A helical minibinder against a putative relative of lactoylglutathione lyase

The target was a bacterial protein annotated as a putative enzyme related to lactoylglutathione lyase, and the sequence used may be one domain of it.

Target sequence: MRPTTASPCITTKRVGETRDFYIRHFGARATFDCGWFVSLDLGAGLSLQFMEPQGEQPSCNTAGLTYNFCVEDVDGEHRLMTAAGLVPVMPIEDHPWGDRGFAVQDPNGVVLYVYANREPSAEFRQFYAPQAIDDR

The site lay across a set of strands and their adjoining loops. The strands contributed the hydrophobic C9, F32, F37 and M51 and the polar or charged R29, T31, S39, D41 and Q49. The loops supplied W36 and a stretch running through Q54, G55, E56 and Q57.

Starting binder: GLSRVERLELQLEEIEGKIELLQKVLKKLRKQLAAAEDDDDEEKAKELKMQISDVKHAIFNLRFAFAERARDLEEAEEAENN

Folding the sequences together gives this model.
């Protein structure tokens, strides 16, 4: 299989609120929006979709779901998001596995980890495949 | 109150209406894509193709939900008739 696109679609009662959150904080653009279904383009081939439950369909359970966003300037993104009123669920820190990042949540409880690559600790360096650190 | 059978019937009708609406949207988008391609407007054509893909995805999810609710309705009707 060689898909030309791929995106998660989250069933949620909060379609409009979720759309507005990603437009405001992640620079998303709505490529389609009929109110009860929204497709968002986040750039770089990234997209997210949200749809209201149909009939008795349950909303998606987002417990344990995390999206990871590698960014160029994680400190800058942290300042912008906190100035916009977001409160991180995980504070910005350097991590021994080789990044610096923080986490916020979207309106549906999805964890959004925003990070930039850093040198891993000696302990974590051993778990990288050869050349993987340099290829980041 | 509505019975479970009556609620499911209304849900199926609502889903059908959404599918029909999106099929009309899809038809309009395809006509616009043909026009954009005839005008060699590559940027417009790319945007329309993305919108068509989004609408097709929505229709697929609606059809899946319809099939689930239709099975629920059959079960509910059998329970009432026994």
């Amino acid at each position: 299989m060689r898909p030309t696109t791929a995106s998660p679609c989250i069933t949620t009662k909060r379609v409009g609120e979720t759309r507005d959150f990603y437009i405001r904080h992640f620079g998303a653009r709505a490529t389609f929006d009929c109110g009860w279904f929204v497709s968002l383009d986040l750039g770089a081939g990234l997209s997210l979709q949200f749809m209201e439950p149909q009939g008795e369909q349950p909303s998606c359970n987002t417990a344990g779901l995390t999206y990871n966003f590698c960014v160029e300037d994680v400190d800058g993104e942290h300042r912008l998001m906190t100035a916009a009123g977001l409160v991180p669920v995980m504070p910005i820190e350097d991590h021994p596995w080789g990044d610096r990042g923080f986490a916020v949540q979207d309106p549906n409880g999805v964890v959004l980890y925003v990070y930039a690559n850093r040198e891993p600790s000696a302990e974590f360096r051993q778990f990288y495949a050869p050349q993987a650190i340099d290829d980041r | 109150g509505l019975s479970r059978v009556e609620r499911l019937e209304l849900q199926l009708e609502e889903i059908e209406g959404k599918i029909e609406l999106l099929q009309k949207v899809l038809k309009k988008l395809r006509k616009q894509l043909a026009a954009a391609e005839d005008d060699d407007d590559e940027e417009k054509a790319k945007e329309l193709k993305m919108q068509i893909s989004d609408v097709k995805h929505a229709i697929f999810n609606l059809r899946f939900a319809f099939a689930e609710r239709a099975r629920d309705l059959e079960e509910a009707e059998e329970a009432e008739n026994n």

The binder had 82 residues and approached the site with two helices. Helix 1 lay along the target's loops, while helix 2 crossed the strands and continued toward Q54. All structures and binding effects described here were computed, with no experimental measurement behind them. Each variant was made from the best design so far, the incumbent, and compared with it.

1. The first variant changed L to Q at position 62, and computed binding fell steeply. In the starting design, this helix 2 leucine rested against the target's W36 and Q54. The variant could not be placed reliably on the target, so there were no new contacts to inspect. Glutamine is similar in bulk but ends in an amide that needs hydrogen-bond partners, and it probably made a poor substitute for hydrocarbon beside the tryptophan ring. The leucine stayed.

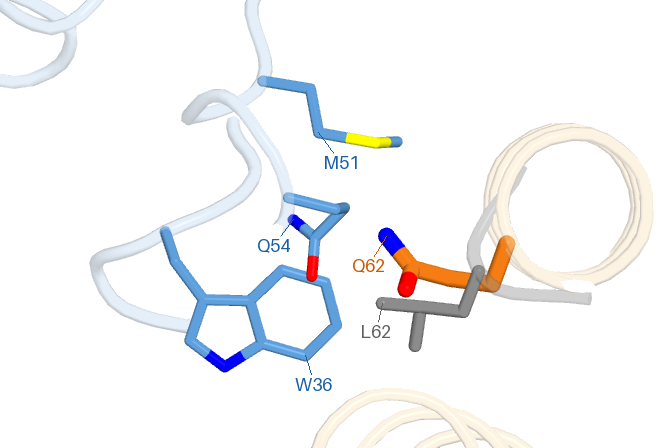
L to Q at binder position 62 near the target's W36, M51 and Q54, with the old side chain in gray, the new one in orange and target residues in blue. Throughout, dashed lines are the polar contacts of just the one model drawn; the discussion ignores those that don't recur across predictions.

2. With I to M at position 15, computed binding went down. The isoleucine, on helix 1, had leaned against the target's Q54, and with methionine the binding arrangement became uncertain. Since both are hydrophobic, shape is the likelier explanation: a compact, branched side chain may have supported that loop better than a long, flexible one. The substitution was dropped.

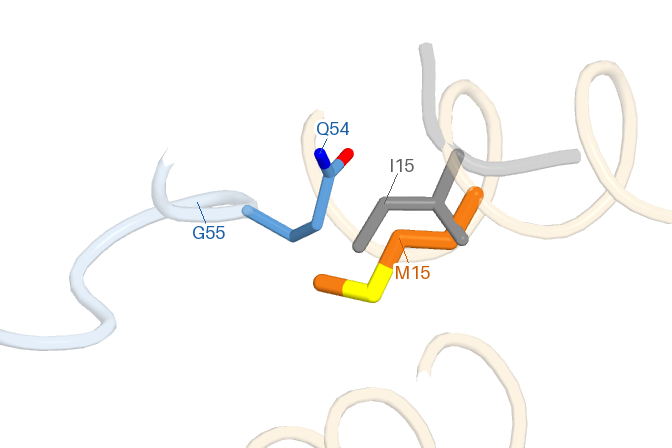
I to M at binder position 15, with the target's Q54 and G55.

3. Q to N at position 11 was combined with A to L at position 58, and computed binding declined. The binder's Q11, on helix 1, had lain against the target's G55 and E56, while A58, on helix 2, sat against the target's F37. No dependable model of the new complex emerged. Asparagine may have been too short to reach the loop, or leucine too large for the space over the aromatic ring, but the two effects could not be separated. Neither substitution was kept.

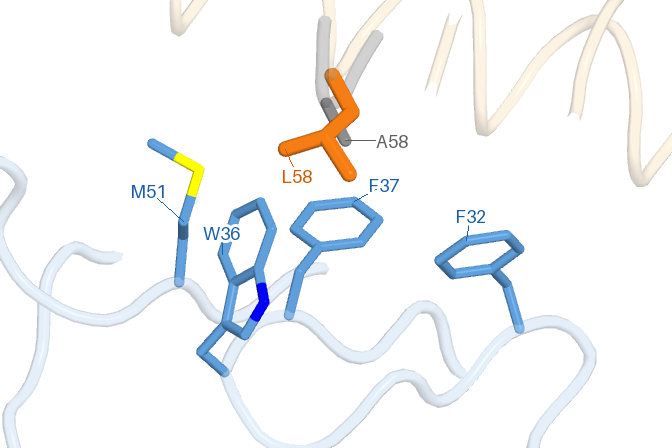
A to L at binder position 58, among the target's F32, W36, F37 and M51.

4. Helix 1 next received R to M at position 4 and L to N at position 22, which sent computed binding sharply down. The arginine had formed a salt bridge with the target's E56, and the leucine had covered part of the target's W36. The variant's position on the target was unresolved. Methionine cannot form an ion pair, and asparagine offers an indole ring little nonpolar surface, so either could have contributed. The starting design remained the incumbent.

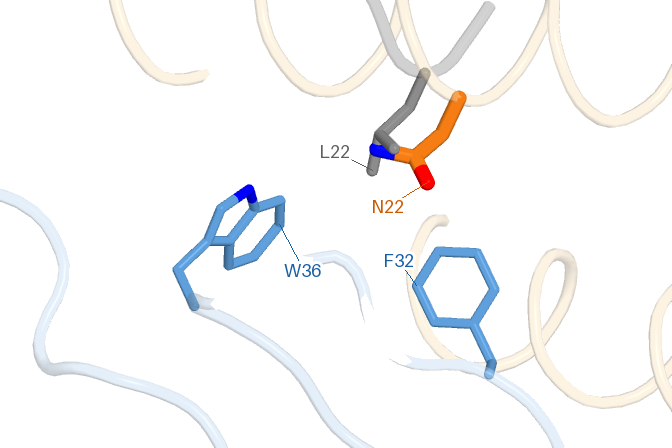
L to N at binder position 22, beside the target's F32 and W36.

5. Changing R to Q at position 69 raised computed binding. The arginine, late in helix 2, had only grazed the target's Q54, E56 and Q57, and the glutamine made similarly light contact with G55 and E56. The gains appeared elsewhere: the binder's V25 met the target's F32, its M50 met T31, and its L62 reached M51. A shorter side chain beside the loop may have let the helices settle more closely on the strands, although the local contacts did not establish this. The variant became the incumbent.

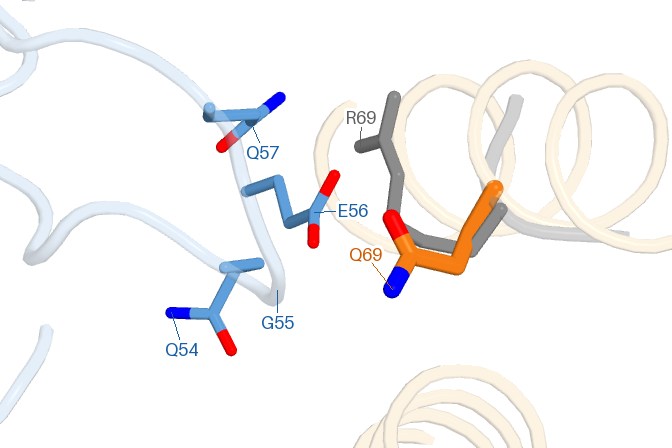
R to Q at binder position 69, next to the target's Q54, G55, E56 and Q57.

6. R to L at position 7 left computed binding essentially unchanged. In the incumbent, this helix 1 arginine formed a salt bridge with the target's E56, which leucine merely brushed. The binder's R4, one turn away, picked up a salt bridge to the same glutamate, while its V25 lost contact with the target's F32. The neighboring arginine apparently covered for the missing charge. With nothing gained overall, R7 was retained.

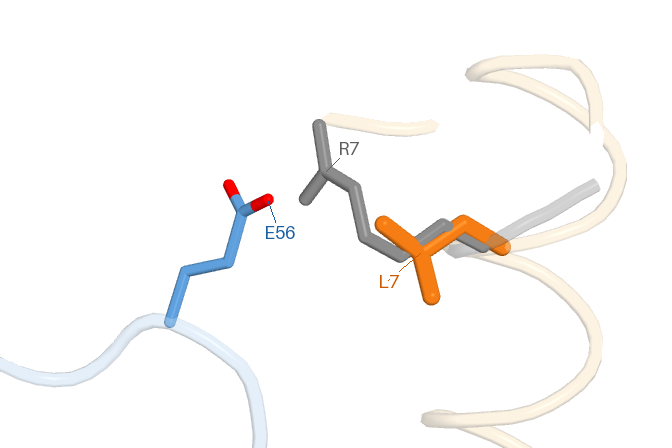
R to L at binder position 7, with the target's E56.

7. The substitution A to T at position 58 produced a large drop in computed binding. The alanine had fitted against the target's F37, and the threonine variant had no well-defined placement. Threonine adds a hydroxyl and a branch close to the backbone, and it is less favorable in a helix. Together with the leucine in variant 3, this suggested little spare room where helix 2 crossed F37, though only here was the position tested alone. Alanine was kept.

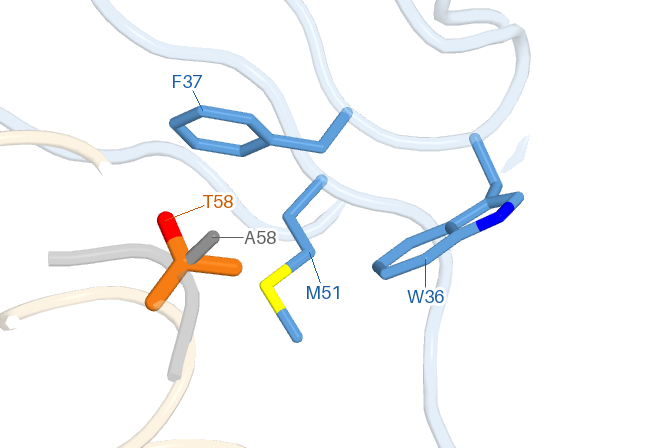
A to T at binder position 58, near the target's W36, F37 and M51.

8. When R to Y at position 7 was paired with A to L at position 65, computed binding went far down. The binder's R7 had paired with the target's E56, and A65, on helix 2, had lightly touched the target's Q54 and Q57. The new complex was too uncertain to interpret. Losing the charge at position 7 had been tolerated in variant 6, so the added bulk of tyrosine, leucine or both was a more plausible cause. The incumbent stood.

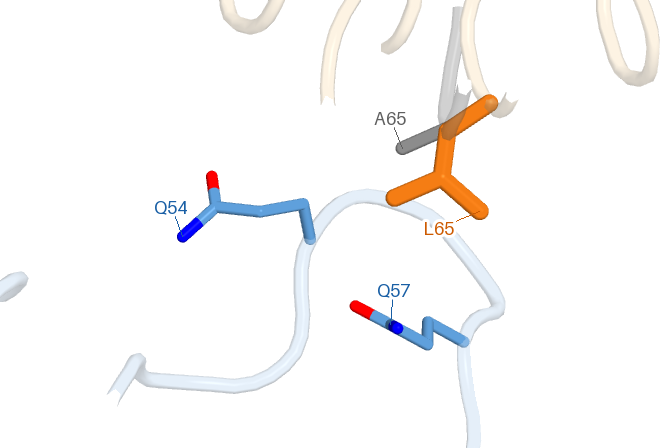
A to L at binder position 65, beside the target's Q54 and Q57.

9. L to M at position 21 came with K to A at position 44, and computed binding went up. The leucine on helix 1 had made no consistent target contact, whereas methionine just reached the target's W36. Position 44, on helix 2, had no lasting contact with either side chain, and the binder's M50 lost its contact with the target's T31. These small shifts did not clearly explain the gain. Methionine's longer reach or alanine's preference for helices might have helped, and both substitutions were carried forward.

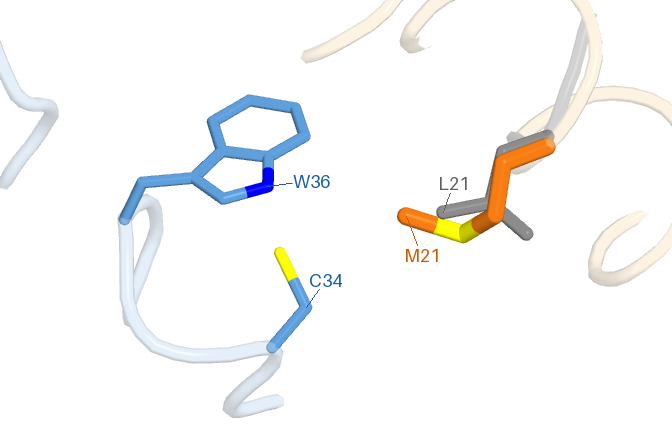
L to M at binder position 21, with the target's C34 and W36.

10. R to L at position 7 returned alongside E to A at position 47, and the pair lowered computed binding. Salt bridges disappeared at opposite ends of the interface, from the binder's R7 to the target's E56 and from E47, on helix 2, to the target's R29. Neither replacement held a target contact. The binder's D54 gained a hydrogen bond to the target's Q49 but left F32. Variant 6 pointed toward position 47 as the cost, but the incumbent had since changed, and this time R4 gained no compensating bridge. Both substitutions were discarded.

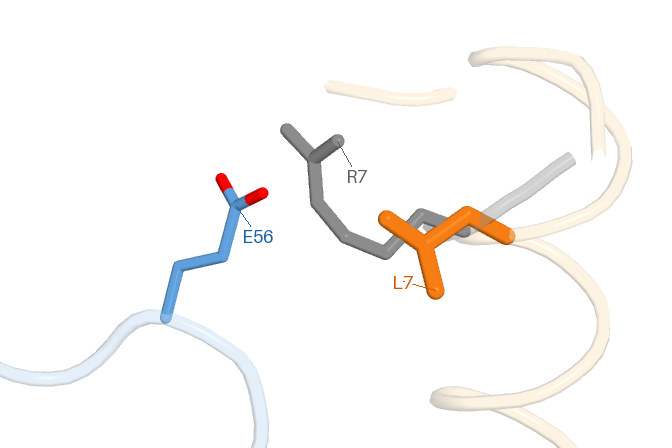
R to L at binder position 7, shown with the target's E56.

11. With Q to Y at position 11 and L to E at position 22, computed binding decreased. Tyrosine extended glutamine's contact with the target's G55 to include E56. Glutamate still touched the target's W36 but lacked leucine's contact with F32. Elsewhere, the binder's Q69 gained a hydrogen bond to the backbone of the target's Q54, but its R7 lost E56, its Q51 lost a hydrogen bond to the T31 backbone, and its A65 left Q54. A carboxylate among aromatic rings was a likely liability, consistent with the asparagine in variant 4, though tyrosine may also have disturbed the loop. The incumbent was unchanged.

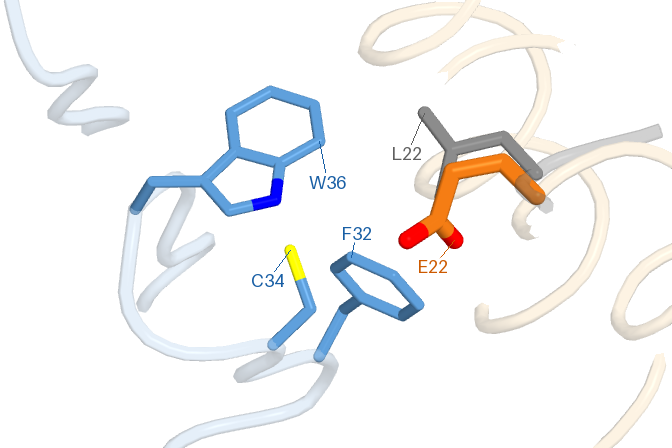
L to E at binder position 22, near the target's F32, C34 and W36.

12. Adjacent substitutions, N to V at position 61 and L to F at position 62, brought computed binding down heavily. The asparagine on helix 2 had rested on the target's M51, and the leucine had fitted among the target's W36, M51 and Q54. The variant found no convincing docked arrangement. Extra hydrophobicity was evidently not enough: a rigid phenyl ring may have crowded the leucine's space, and branched valine may have suited the helix poorly. Neither was adopted.

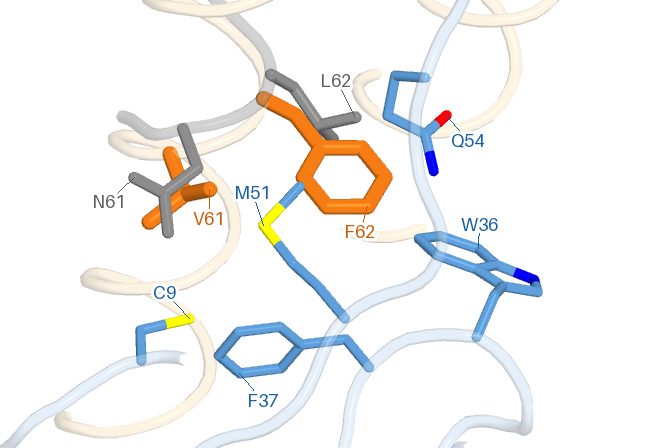
N to V at binder position 61 and L to F at position 62, with the target's C9, W36, F37, M51 and Q54.

13. N to R at position 61, together with D to K at position 72, increased computed binding. Arginine kept asparagine's contact with the target's M51, reached C9 and formed a hydrogen bond to Q49. Late in helix 2, lysine made a salt bridge with the target's E56 where aspartate had lacked a stable contact. The binder's H57 stopped packing against the target's Q49 but kept its hydrogen bond. Both changes made chemical sense, since arginine offers a long aliphatic stem with a donor at its tip and lysine complements an acidic loop. Their separate contributions were unknown, and the pair entered the incumbent.

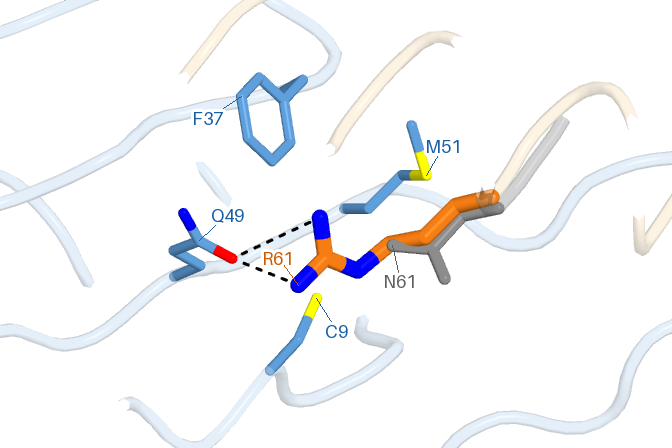
N to R at binder position 61, with the target's C9, F37, Q49 and M51.

14. After K to L at position 18 and D to H at position 54, computed binding was much lower. On helix 1, leucine preserved lysine's contact with the target's W36 but could not reproduce its hydrogen bond to Q54. On helix 2, histidine retained aspartate's contacts with the target's F32 and S39, including the hydrogen bond to S39, but lost the one to T31. The binder's Q51 also lost its bond to the T31 backbone, and its L22 left F32. Because much of the packing survived, the missing hydrogen bonds were the likeliest cause. The variant was set aside.

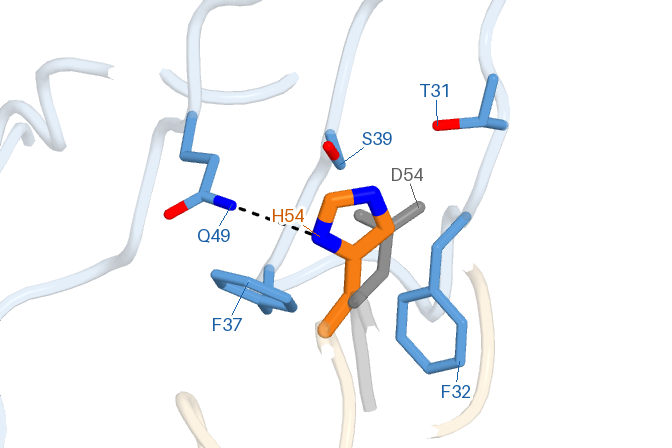
D to H at binder position 54, among the target's T31, F32, F37, S39 and Q49.

15. E to K at position 47 and Q to N at position 51 together reduced computed binding. The glutamate's salt bridge to the target's R29 vanished, and lysine, carrying the same charge as that arginine, found no steady partner. Asparagine, a methylene shorter than glutamine, only skimmed the target's T31 and no longer bonded to its backbone. The binder's D54 also lost contact with the target's F32. This part of helix 2 seemed to have loosened from the strand, and the earlier residues were kept.

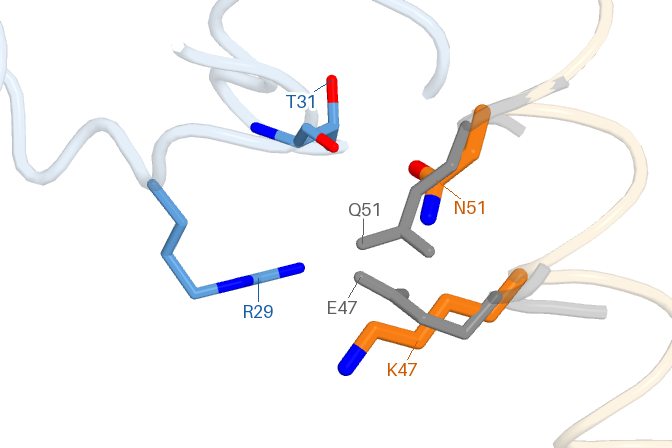
E to K at binder position 47 and Q to N at position 51, with the target's R29 and T31.

16. L to F at position 22, with E to M at position 47, made no appreciable difference to computed binding. Phenylalanine kept leucine's contacts with the target's F32 and W36 and added C34, while the binder's M21 lost W36. Methionine gave up glutamate's salt bridge to the target's R29 and lay against T31 instead. New nonpolar contacts may have offset the lost ion pair, or both substitutions may have been nearly neutral. The bridge was thus dispensable in this combination, but the incumbent stayed.

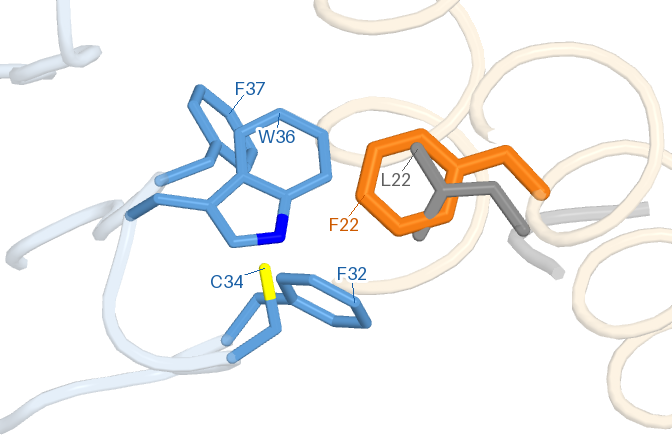
L to F at binder position 22, with the target's F32, C34, W36 and F37.

17. Q to Y at position 51 was made with R to Q at position 61, and computed binding dropped markedly. Tyrosine lay against the target's T31 and hydrogen-bonded to R29, but lost glutamine's bond to the T31 backbone. At position 61, glutamine still touched the target's M51 without arginine's contacts to C9 and Q49. The binder's H57 also lost its hydrogen bond to Q49 and its D54 left F32, while its M21 gained the target's C34. The new contacts apparently could not replace the polar network along the strands, and neither substitution was kept.

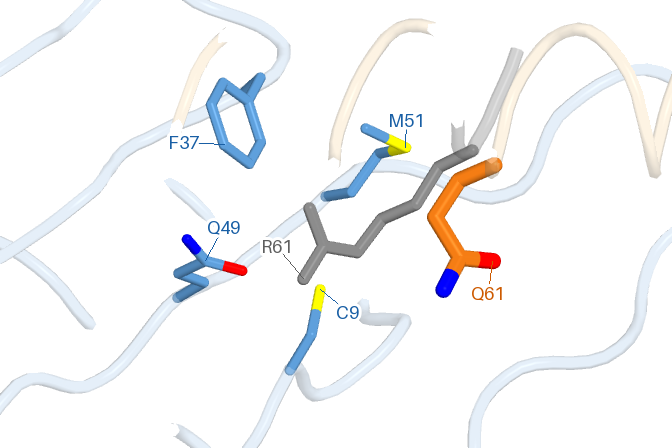
R to Q at binder position 61, with the target's C9, F37, Q49 and M51.

The best design overall was variant 13, whose computed binding was far above that of the start and whose interface was predicted with confidence. It carried L to M at position 21, K to A at position 44, N to R at position 61, R to Q at position 69 and D to K at position 72.

Final binder: GLSRVERLELQLEEIEGKIEMLQKVLKKLRKQLAAAEDDDDEEAAKELKMQISDVKHAIFRLRFAFAEQARKLEEAEEAENN

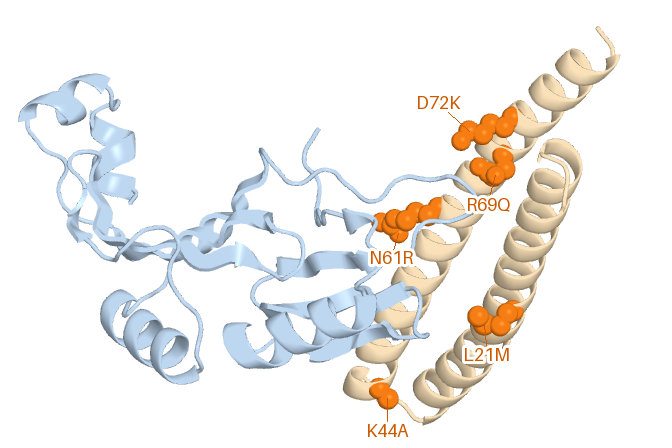
The whole final complex, with the target in pale blue, the binder in pale orange and side chains that differ from the start as orange spheres.

The predictions favored a closely fitted hydrophobic center. In the final model, the binder's M21, L22, V25, V55 and L62 covered the target's F32, W36 and M51, and its A58 sat against F37. Single substitutions gave the clearest support for alanine at position 58, leucine at 62 and isoleucine at 15, beside the target's Q54. Position 22 appeared to need a hydrophobe, with room for an aromatic ring.

Around that center, the predictions favored polar side chains of the right reach, although this evidence came from paired substitutions. The binder's Q51 bonded to the backbone of the target's T31, D54 to T31 and S39, H57 and R61 to Q49, and K18 to Q54. Positive residues, R4 and K72 in the final model, suited the target's E56, while neutral glutamine did better than arginine at position 69. Glutamate at position 47 complemented the target's R29, though methionine was tolerated in one pairing. The changes to avoid, on these predictions, were polar groups at positions 22 and 62, extra bulk at 58 and possibly at 62 and 65, positive charge facing the target's R29, and substitutions that gave up the hydrogen bonds to the strands.